The target is a bacterial protein containing a DUF4399 domain. The site of interest is made mostly of loops, where acidic side chains and exposed backbone sit among tyrosines and histidines.

Target sequence: MKNILTAIGIGFLATAALAGGDTAANPEARVYFANLADGDTVSSPVTVIFGLSGMGVAPAGTEAENTGHHHLLVDRPPMGQGADGAEELTYALPADDNHRHFGKGQTEVTLDLAPGKHTLQLVMGDYTHVPHATPIMSEVITIEVK

The starting design, a 79-residue helical minibinder: GAEEIYQKYKDEMFGAETAKELFDLFEKLFKDLRQEYKNDPKRAVKEGRKVLVKLEPVIDKFPSEERKEFWRKVRELEK

Computed backbone of the complex, before any changes:
């Protein structure tokens, strides 16, 4: 009985993990919402408290190993799934109503949000507001503002 | 170097009254950085990004839609 399995080398193009800019960080670092969870119902103004483990917080412009600062994405697609796709991870995050910079190292914000559903996501940025080489991003959560 | 190039444009950039005016100045600065670091294009991008951080007090004063357009144009410029 001959069962010759011809292994055709399928070039498995593993979907590479999302890659950010040039700044290294601890790949096990985690950013998270300290006071909010997916599905929460809240009142406006909403206080959002930022969590971080495995790396330190430093202000924008401060180049220090294994540090960054928080960025909050509000009511936009998950990071890497916007109009520019994965490329957006290699550029500085913009500062606008959908992207809040916390470049002084702030760890919380209070937002005025209209009633209804809102999505939130945290992304760490390096000293120039660019996601780290291994991006440090939270899950996207949806909250309901009364 | 990068500091001298920044100083050449600093006062005009901090005086910019619109996001378009600021971008036009930054574009001139970035062209000078590319020439200064013609043998190290990634260095030119990195130095430009350091300047953008310094410009945050100016950028943050513009309306949200102008800021979105500013950053879109910066991304195109870096390509």
């Amino acid at each position: 009985m001959k069962n010759i399995l011809t292994a055709i080398g399928i070039g498995f193009l593993a979907t590479a993990a999302l890659a950010g800019g040039d700044t290294a960080a601890n790949p096990e670092a985690r950013v998270y919402f300290a006071n909010l969870a997916d599905g929460d119902t809240v009142s406006s103004p909403v206080t959002v408290i930022f969590g971080l483990s495995g790396m330190g917080v430093a202000p924008a412009g401060t180049e220090a190993e294994n540090t960054g600062h928080h960025h909050l994405l509000v009511d936009r697609p998950p990071m890497g799934q916007g109009a520019d796709g994965a490329e957006e991870l290699t550029y500085a995050l913009p500062a606008d109503d959908n992207h809040r910079h916390f470049g002084k190292g702030q760890t919380e914000v209070t937002l005025d949000l209209a009633p209804g559903k809102h999505t939130l996501q945290l992304v760490m940025g390096d000293y120039t507001h660019v996601p780290h080489a291994t991006p440090i991003m939270s899950e996207v959560i949806t909250i309901e503002v009364k | 170097g990068a500091e001298e190039i920044y100083q050449k444009y600093k006062d005009e950039m901090f005086g910019a009254e619109t996001a378009k005016e600021l971008f036009d100045l930054f574009e001139k600065l970035f062209k000078d950085l590319r020439q200064e670091y013609k043998n190290d294009p990634k260095r030119a991008v990195k130095e430009g990004r350091k300047v953008l951080v310094k410009l945050e007090p100016v950028i943050d004063k513009f309306p949200s839609e102008e800021r979105k357009e500013f950053w879109r144009k910066v991304r195109e410029l870096e390509k």

The binder's third helix lies against target Ala60, Thr90 and the loop from Tyr127 to Val130. Its fourth helix follows the target from Asp84 and Tyr91 to the acidic pair Asp96 and Asp97. All structures and binding outcomes here come from computation rather than experiment. Each round edits the parent sequence, meaning the best design so far, and is compared with it.

## Round 1: Position 64

What happens to binding when the binder carries Ser64Asn? Predicted binding improves greatly.

On helix 4, both serine and asparagine rest against target Asp97 and hydrogen bond to its backbone. The differences appear elsewhere: binder Lys68 gains a salt bridge to target Asp96, and binder Glu56 settles against target His101, while binder Arg67 loses its packing against target Ala95. The longer amide may let the helix sit more comfortably along the loop. Asn64 is carried forward.

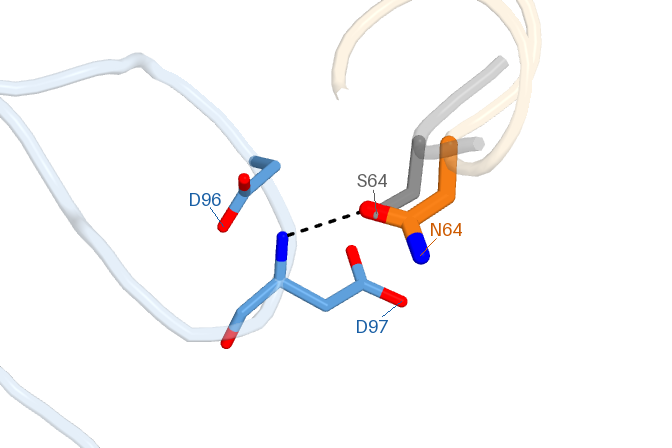
Ser64Asn beside target Asp96 and Asp97, with the old side chain gray, the new one orange and target residues blue. These views use one predicted model apiece and draw its polar contacts as dashes; the text counts only contacts that most of the models share.

## Round 2: Positions 50, 67 and 68

Does Lys50Met/Arg67Met/Lys68Tyr help, hurt or make no difference? It is predicted to hurt badly.

Binder Met50 adds target Gly61 and Thr128 to its contact with Tyr127. On helix 4, however, the salt bridges to target Asp96 and Asp97 disappear, and binder Asn64 lets go too. Removing positive charge opposite this acidic loop probably outweighs the new packing.

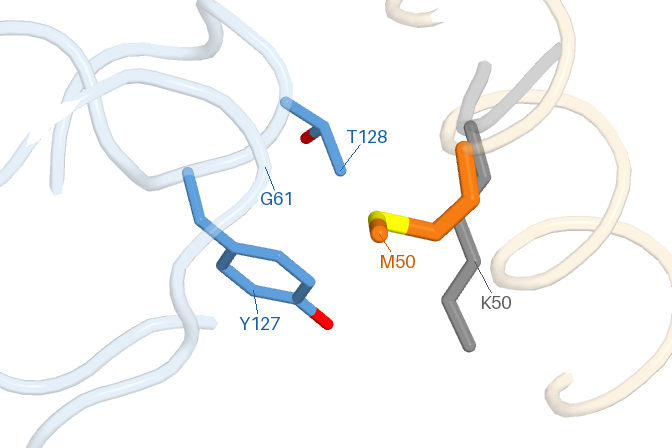
Lys50Met near target Gly61, Tyr127 and Thr128.

## Round 3: Positions 49, 56 and 67

Which way does affinity move with Arg49Thr/Glu56Asp/Arg67Tyr? Sharply downward, by prediction.

The variant cannot be placed reliably on the target, so only the old contacts offer clues. In the parent sequence, Arg49 and Arg67 hydrogen bond to the target backbone at Thr90 and Ala95, respectively. Threonine lacks arginine's reach and tyrosine lacks its charge, but no single edit can be blamed.

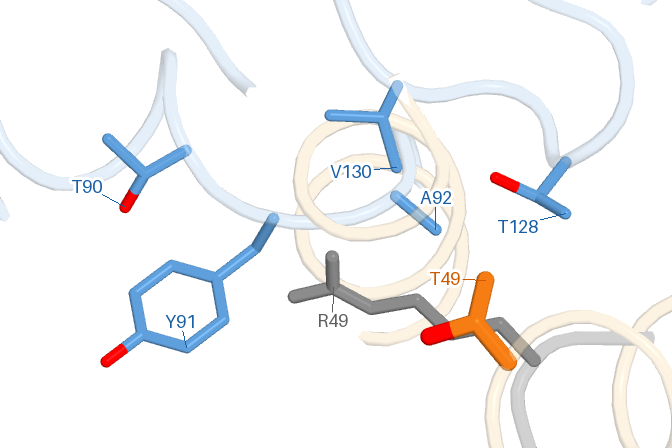
Arg49Thr laid onto the parent's pose, near target Thr90, Thr128 and Val130.

## Round 4: Positions 67, 71 and 75

How does binding respond to Arg67Tyr/Trp71Phe/Arg75Lys? It is expected to deteriorate severely.

No dependable bound structure emerges. Phenylalanine keeps a ring at the position that faced target Pro94, and lysine keeps the charge that paired with target Asp84. Tyrosine is the least conservative change, giving up the charge opposite target Asp97, which makes it a plausible suspect.

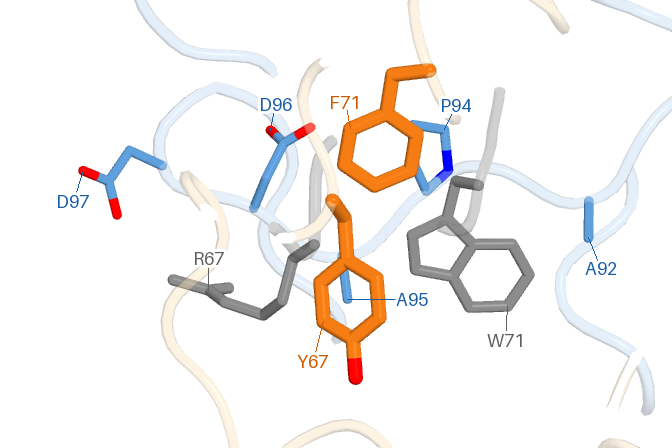
Arg67Tyr/Trp71Phe laid onto the parent's pose, near target Pro94, Ala95 and Asp97.

## Round 5: Positions 56, 64 and 75

Is Glu56His/Asn64Tyr/Arg75Tyr helpful, harmful or neutral? Very harmful to modelled binding.

Rings replace side chains that hydrogen bonded to target His101, His129 and Asp97 and formed a salt bridge with target Asp84. They may fit these polar spots poorly, though the variant's placement is too uncertain to tell.

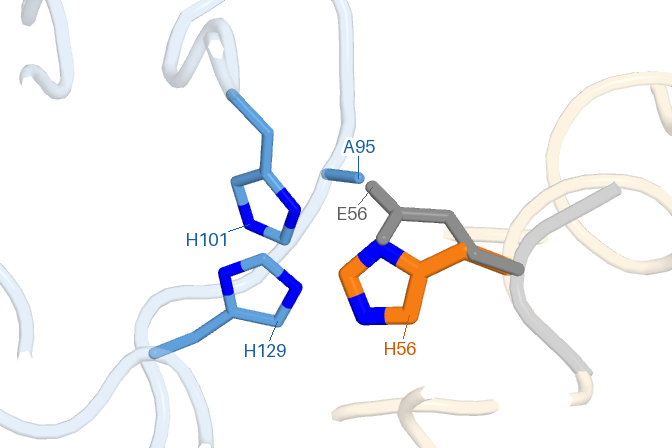
Glu56His laid onto the parent's pose, near target Ala95, His101 and His129.

## Round 6: Position 67

Where does Arg67Ser take the affinity? Predicted affinity falls a long way.

Arginine hydrogen bonds to the backbone of target Ala95, lies along Asp96 and pairs with the charge of Asp97. Serine, short and neutral, only grazes target Ala95. This lone edit shows how much Arg67 matters, and suggests that its loss contributed in rounds 2 to 4.

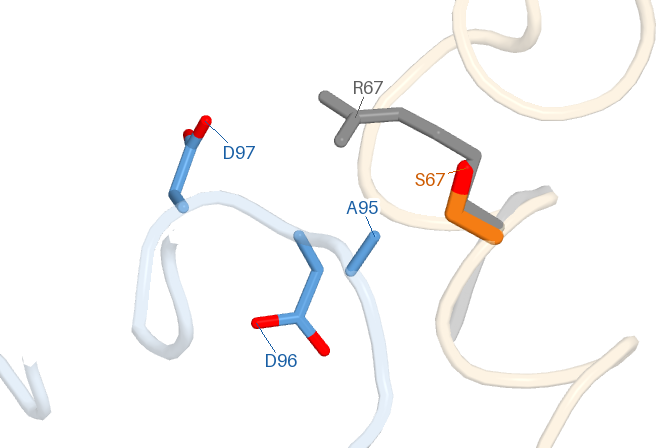
Arg67Ser beside target Ala95, Asp96 and Asp97.

## Round 7: Positions 49 and 56

What does Arg49Asn/Glu56Asp do to binding? Computed binding improves.

Both new side chains do less: Asn49 keeps only target Thr128, and Asp56 holds target His129 but releases His101. Meanwhile, binder Val53 reaches target His129, and binder Arg75 gains target Glu88 and a hydrogen bond to the backbone of Ala92. Shorter side chains may let other parts of the binder settle closer. Both edits join the parent sequence.

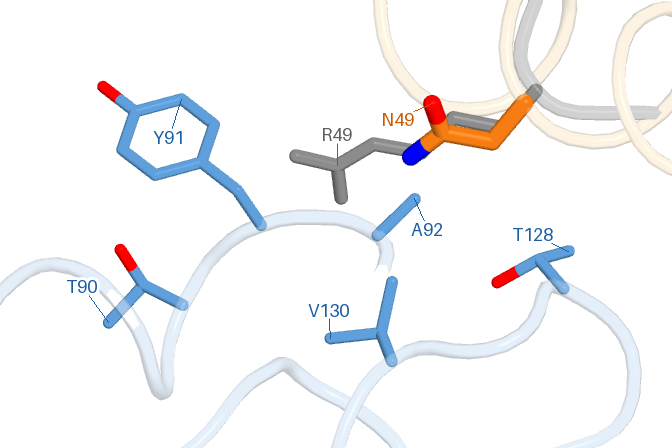
Arg49Asn near target Thr90, Thr128 and Val130.

## Round 8: Positions 56 and 75

Does Asp56Glu/Arg75Lys help, hurt or leave things level? It hurts predicted binding.

Glu56 regains target His101, while binder Val53 loses target His129. Lys75 keeps the salt bridge to target Asp84 but misses Glu88 and the Ala92 backbone. Lysine may be an incomplete substitute for arginine's broad hydrogen-bonding head, although either edit could be responsible.

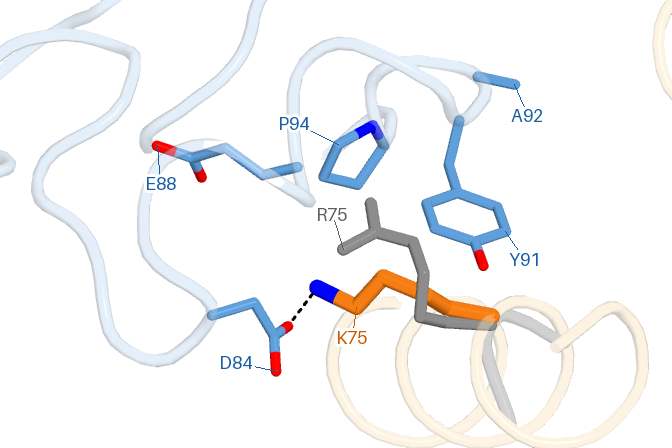
Arg75Lys among target Asp84, Glu88, Tyr91 and Ala92.

## Round 9: Positions 64 and 79

In which direction does Asn64Leu/Lys79Leu shift affinity? Downward, as modelled.

Leu64 touches target Asp96 and Asp97, but its side chain cannot hydrogen bond, and binder Arg67 and Lys68 lose their salt bridges. At the binder's tail, Leu79 gives up the salt bridges lysine makes to target Asp84 and Glu87 in this parent. Greasy side chains seem a poor match for these acidic patches.

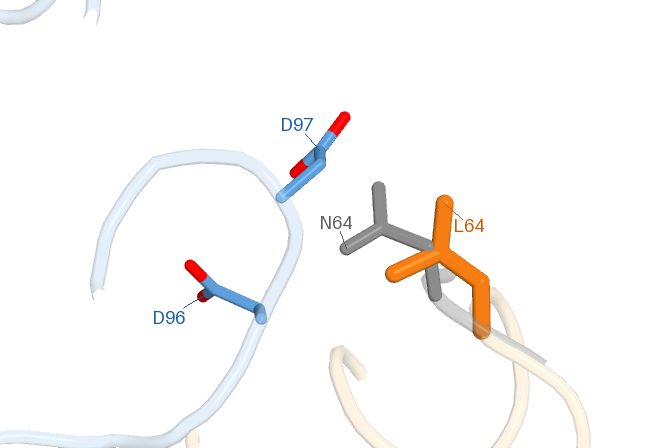
Asn64Leu beside target Asp96 and Asp97.

## Round 10: Positions 46, 49 and 71

What becomes of binding with Lys46Leu/Asn49Arg/Trp71Ser? It is predicted to improve.

The restored Arg49 again reaches target Val130 and the backbone of Thr90. Ser71 still touches target Pro94, so a large ring appears unnecessary, and binder position 46 remains peripheral. Binder Asp56 and Asp60 engage target His101, and binder Lys42 pairs with target Asp22, though the contacts gained in round 7 lapse. The credit cannot be divided, and all three edits are carried forward.

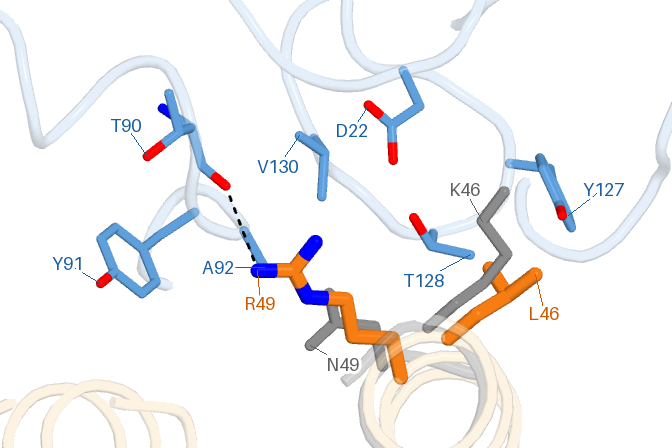
Lys46Leu/Asn49Arg near target Asp22, Thr90, Tyr127, Thr128 and Val130.

## Round 11: Positions 53, 75 and 78

Is Val53Lys/Arg75Ala/Glu78Asp a help, a hindrance or neither? A major hindrance, by prediction.

There is no trustworthy complex to inspect. Lysine puts a long, charged chain where valine nestled against target Ala60 and Thr128. Alanine cannot pair with target Asp84, and both helix 4 edits shorten side chains that leaned on target Tyr91. Any of these could contribute.

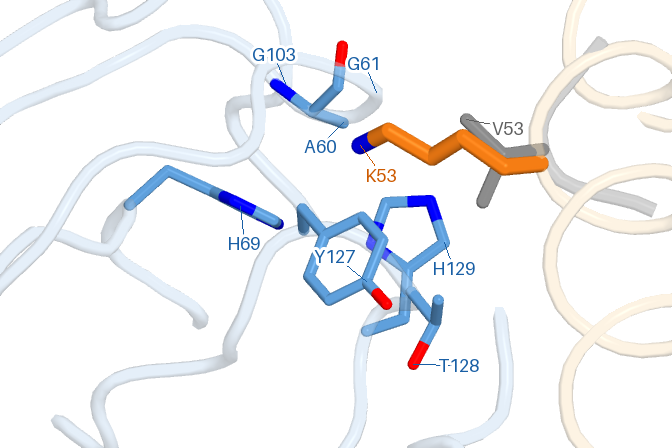
Val53Lys laid onto the parent's pose, near target Ala60, Thr128 and His129.

## Round 12: Position 64

Which way does Asn64Lys send affinity? Steeply downward, in the computed result.

Lysine forms a salt bridge with target Asp97 but loses the hydrogen bond to its backbone. Binder Arg67 slips off target Asp96, and binder Asp56 and Asp60 lose target His101. A compact backbone partner apparently suits this position better than a complementary charge.

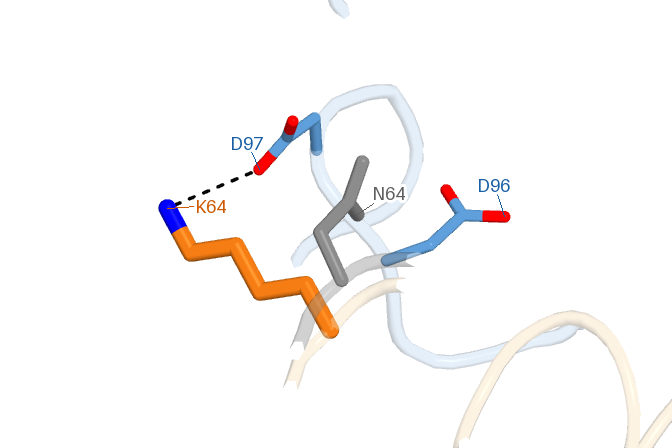
Asn64Lys beside target Asp96 and Asp97.

## Round 13: Positions 53 and 60

How does binding fare with Val53Trp/Asp60Ala? Modelled binding deteriorates greatly.

Trp53 keeps target Ala60 but trades Thr128 for Gly61. Ala60 on the binder cannot hydrogen bond to target His101, which also loses touch with binder Asp56. Excess bulk, the missing hydrogen bond or both may be the cause.

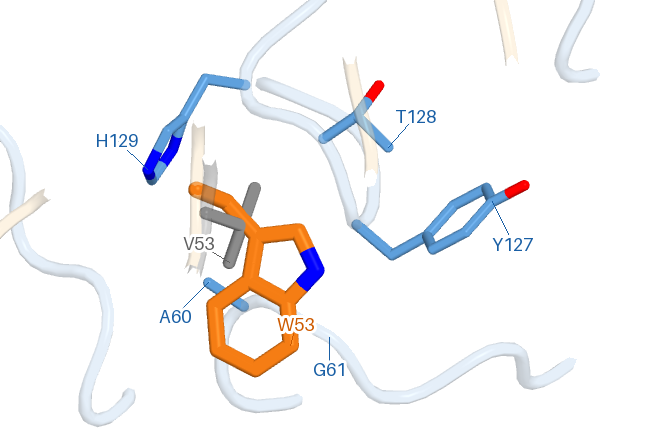
Val53Trp near target Ala60, Gly61 and Thr128.

## Round 14: Position 14

Does Phe14Leu help, hurt or come out neutral? It is predicted to be roughly neutral.

This position lies on binder helix 1, where neither side chain makes lasting contact with the target. One hydrophobic residue presumably stands in for the other. The parent sequence keeps Phe14.

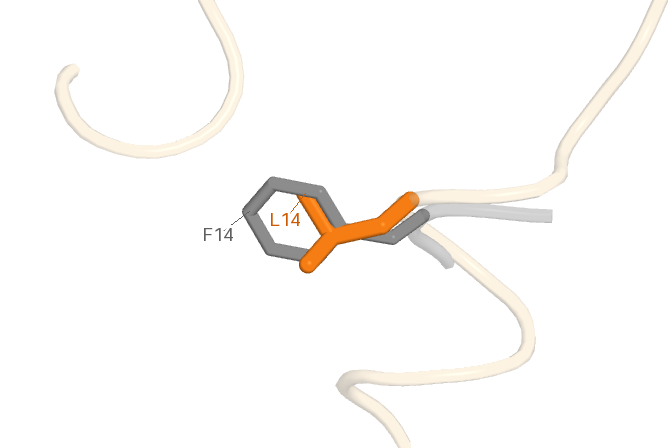
Phe14Leu, with no target residue close enough to draw.

## Round 15: Positions 60, 64 and 67

Where does affinity go with Asp60Leu/Asn64Tyr/Arg67His? Far downward, according to the prediction.

The binder shifts on the target. Tyr64 spreads across target residues including Arg76, Pro94 and His99, and His67 keeps a hydrogen bond to the backbone of target Ala95. But the edited positions lose their polar links to target Asp97 and His101, and binder Arg49 releases target Thr90. Broad packing seems a poor replacement for those directed interactions.

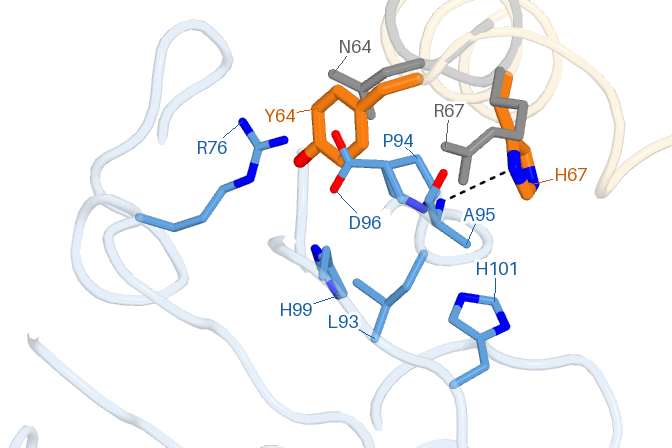
Asn64Tyr/Arg67His near target Arg76, Pro94, Ala95 and His99, with the old binder laid onto the new pose.

## Round 16: Positions 53, 64 and 68

What happens to binding with Val53Trp/Asn64Arg/Lys68Arg? It is expected to weaken drastically.

No reliable placement is found. All three side chains grow, at positions that faced target Ala60, Thr128 and the loop from Asp96 to Asn98. Crowding would be consistent with rounds 12 and 13, but remains a guess.

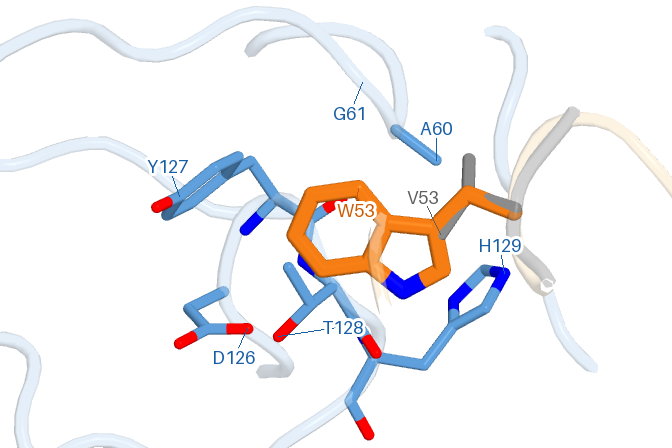
Val53Trp laid onto the parent's pose, near target Ala60, Gly61 and Thr128.

## Round 17: Position 49

Is Arg49Ile helpful, harmful or neutral? Strongly harmful to predicted binding.

Isoleucine keeps target Thr128 but exchanges Thr90 and Val130 for Ala60 and Gly61. The binder shifts, taking its Lys50 off target Tyr127 and its Val53 off target Ala60. Asparagine also lacked the bond to target Thr90 in the improved design of round 7, so the trouble may be this branched, hydrophobic side chain drawing helix 3 out of place.

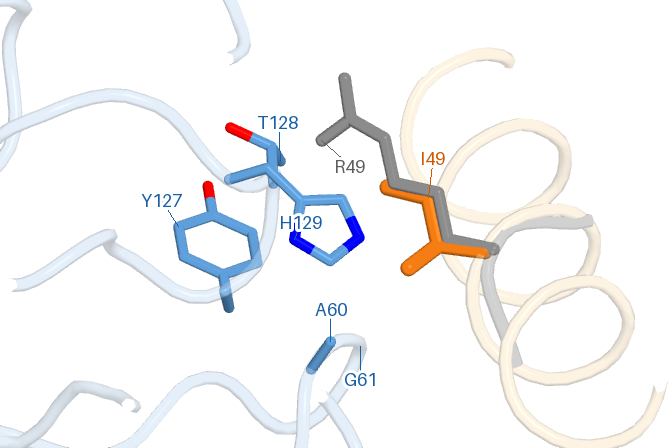
Arg49Ile near target Ala60, Gly61 and Thr128, with the old binder laid onto the new pose.

## What this target wants

The best design is the one from round 10, predicted to bind far better than the start. It differs by Lys46Leu/Glu56Asp/Ser64Asn/Trp71Ser.

Its sequence: GAEEIYQKYKDEMFGAETAKELFDLFEKLFKDLRQEYKNDPKRAVLEGRKVLVKLDPVIDKFPNEERKEFSRKVRELEK

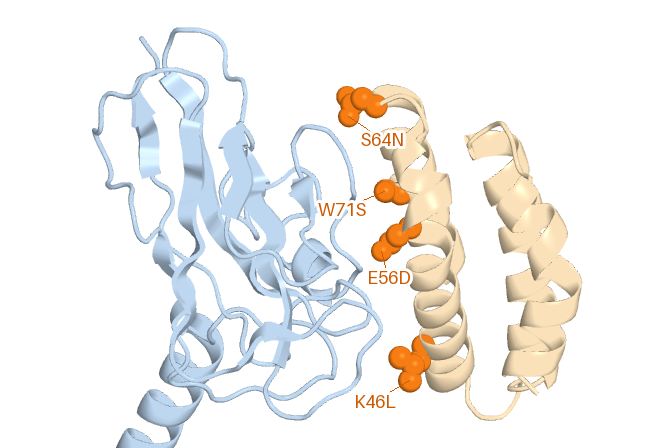
The final complex, with the target pale blue, the binder pale orange and side chains that differ from the start as orange spheres.

Along the target loop from Ala95 to Asn98, the predictions favor backbone hydrogen bonds supported by positive charge. Single edits make the clearest case for a compact asparagine at binder position 64 and an arginine at 67, with Lys68 completing the patch. Further along, they favor keeping binder Arg75 against target Asp84 and Tyr91, with binder Glu78 and Lys79 beside that ring, though this evidence comes from combined edits. Binder position 71 can be small.

On helix 3, the predictions favor a polar residue at 49, arginine in the best design. More tentatively, they favor a small hydrophobic valine at 53 and aspartates at 56 and 60 facing target His129 and His101. They argue against isoleucine at 49, bulk at 53, long or hydrophobic side chains at 64, and stripping positive charge from helix 4. Even on this acidic surface, a new salt bridge may not repay the loss of a well-placed hydrogen bond.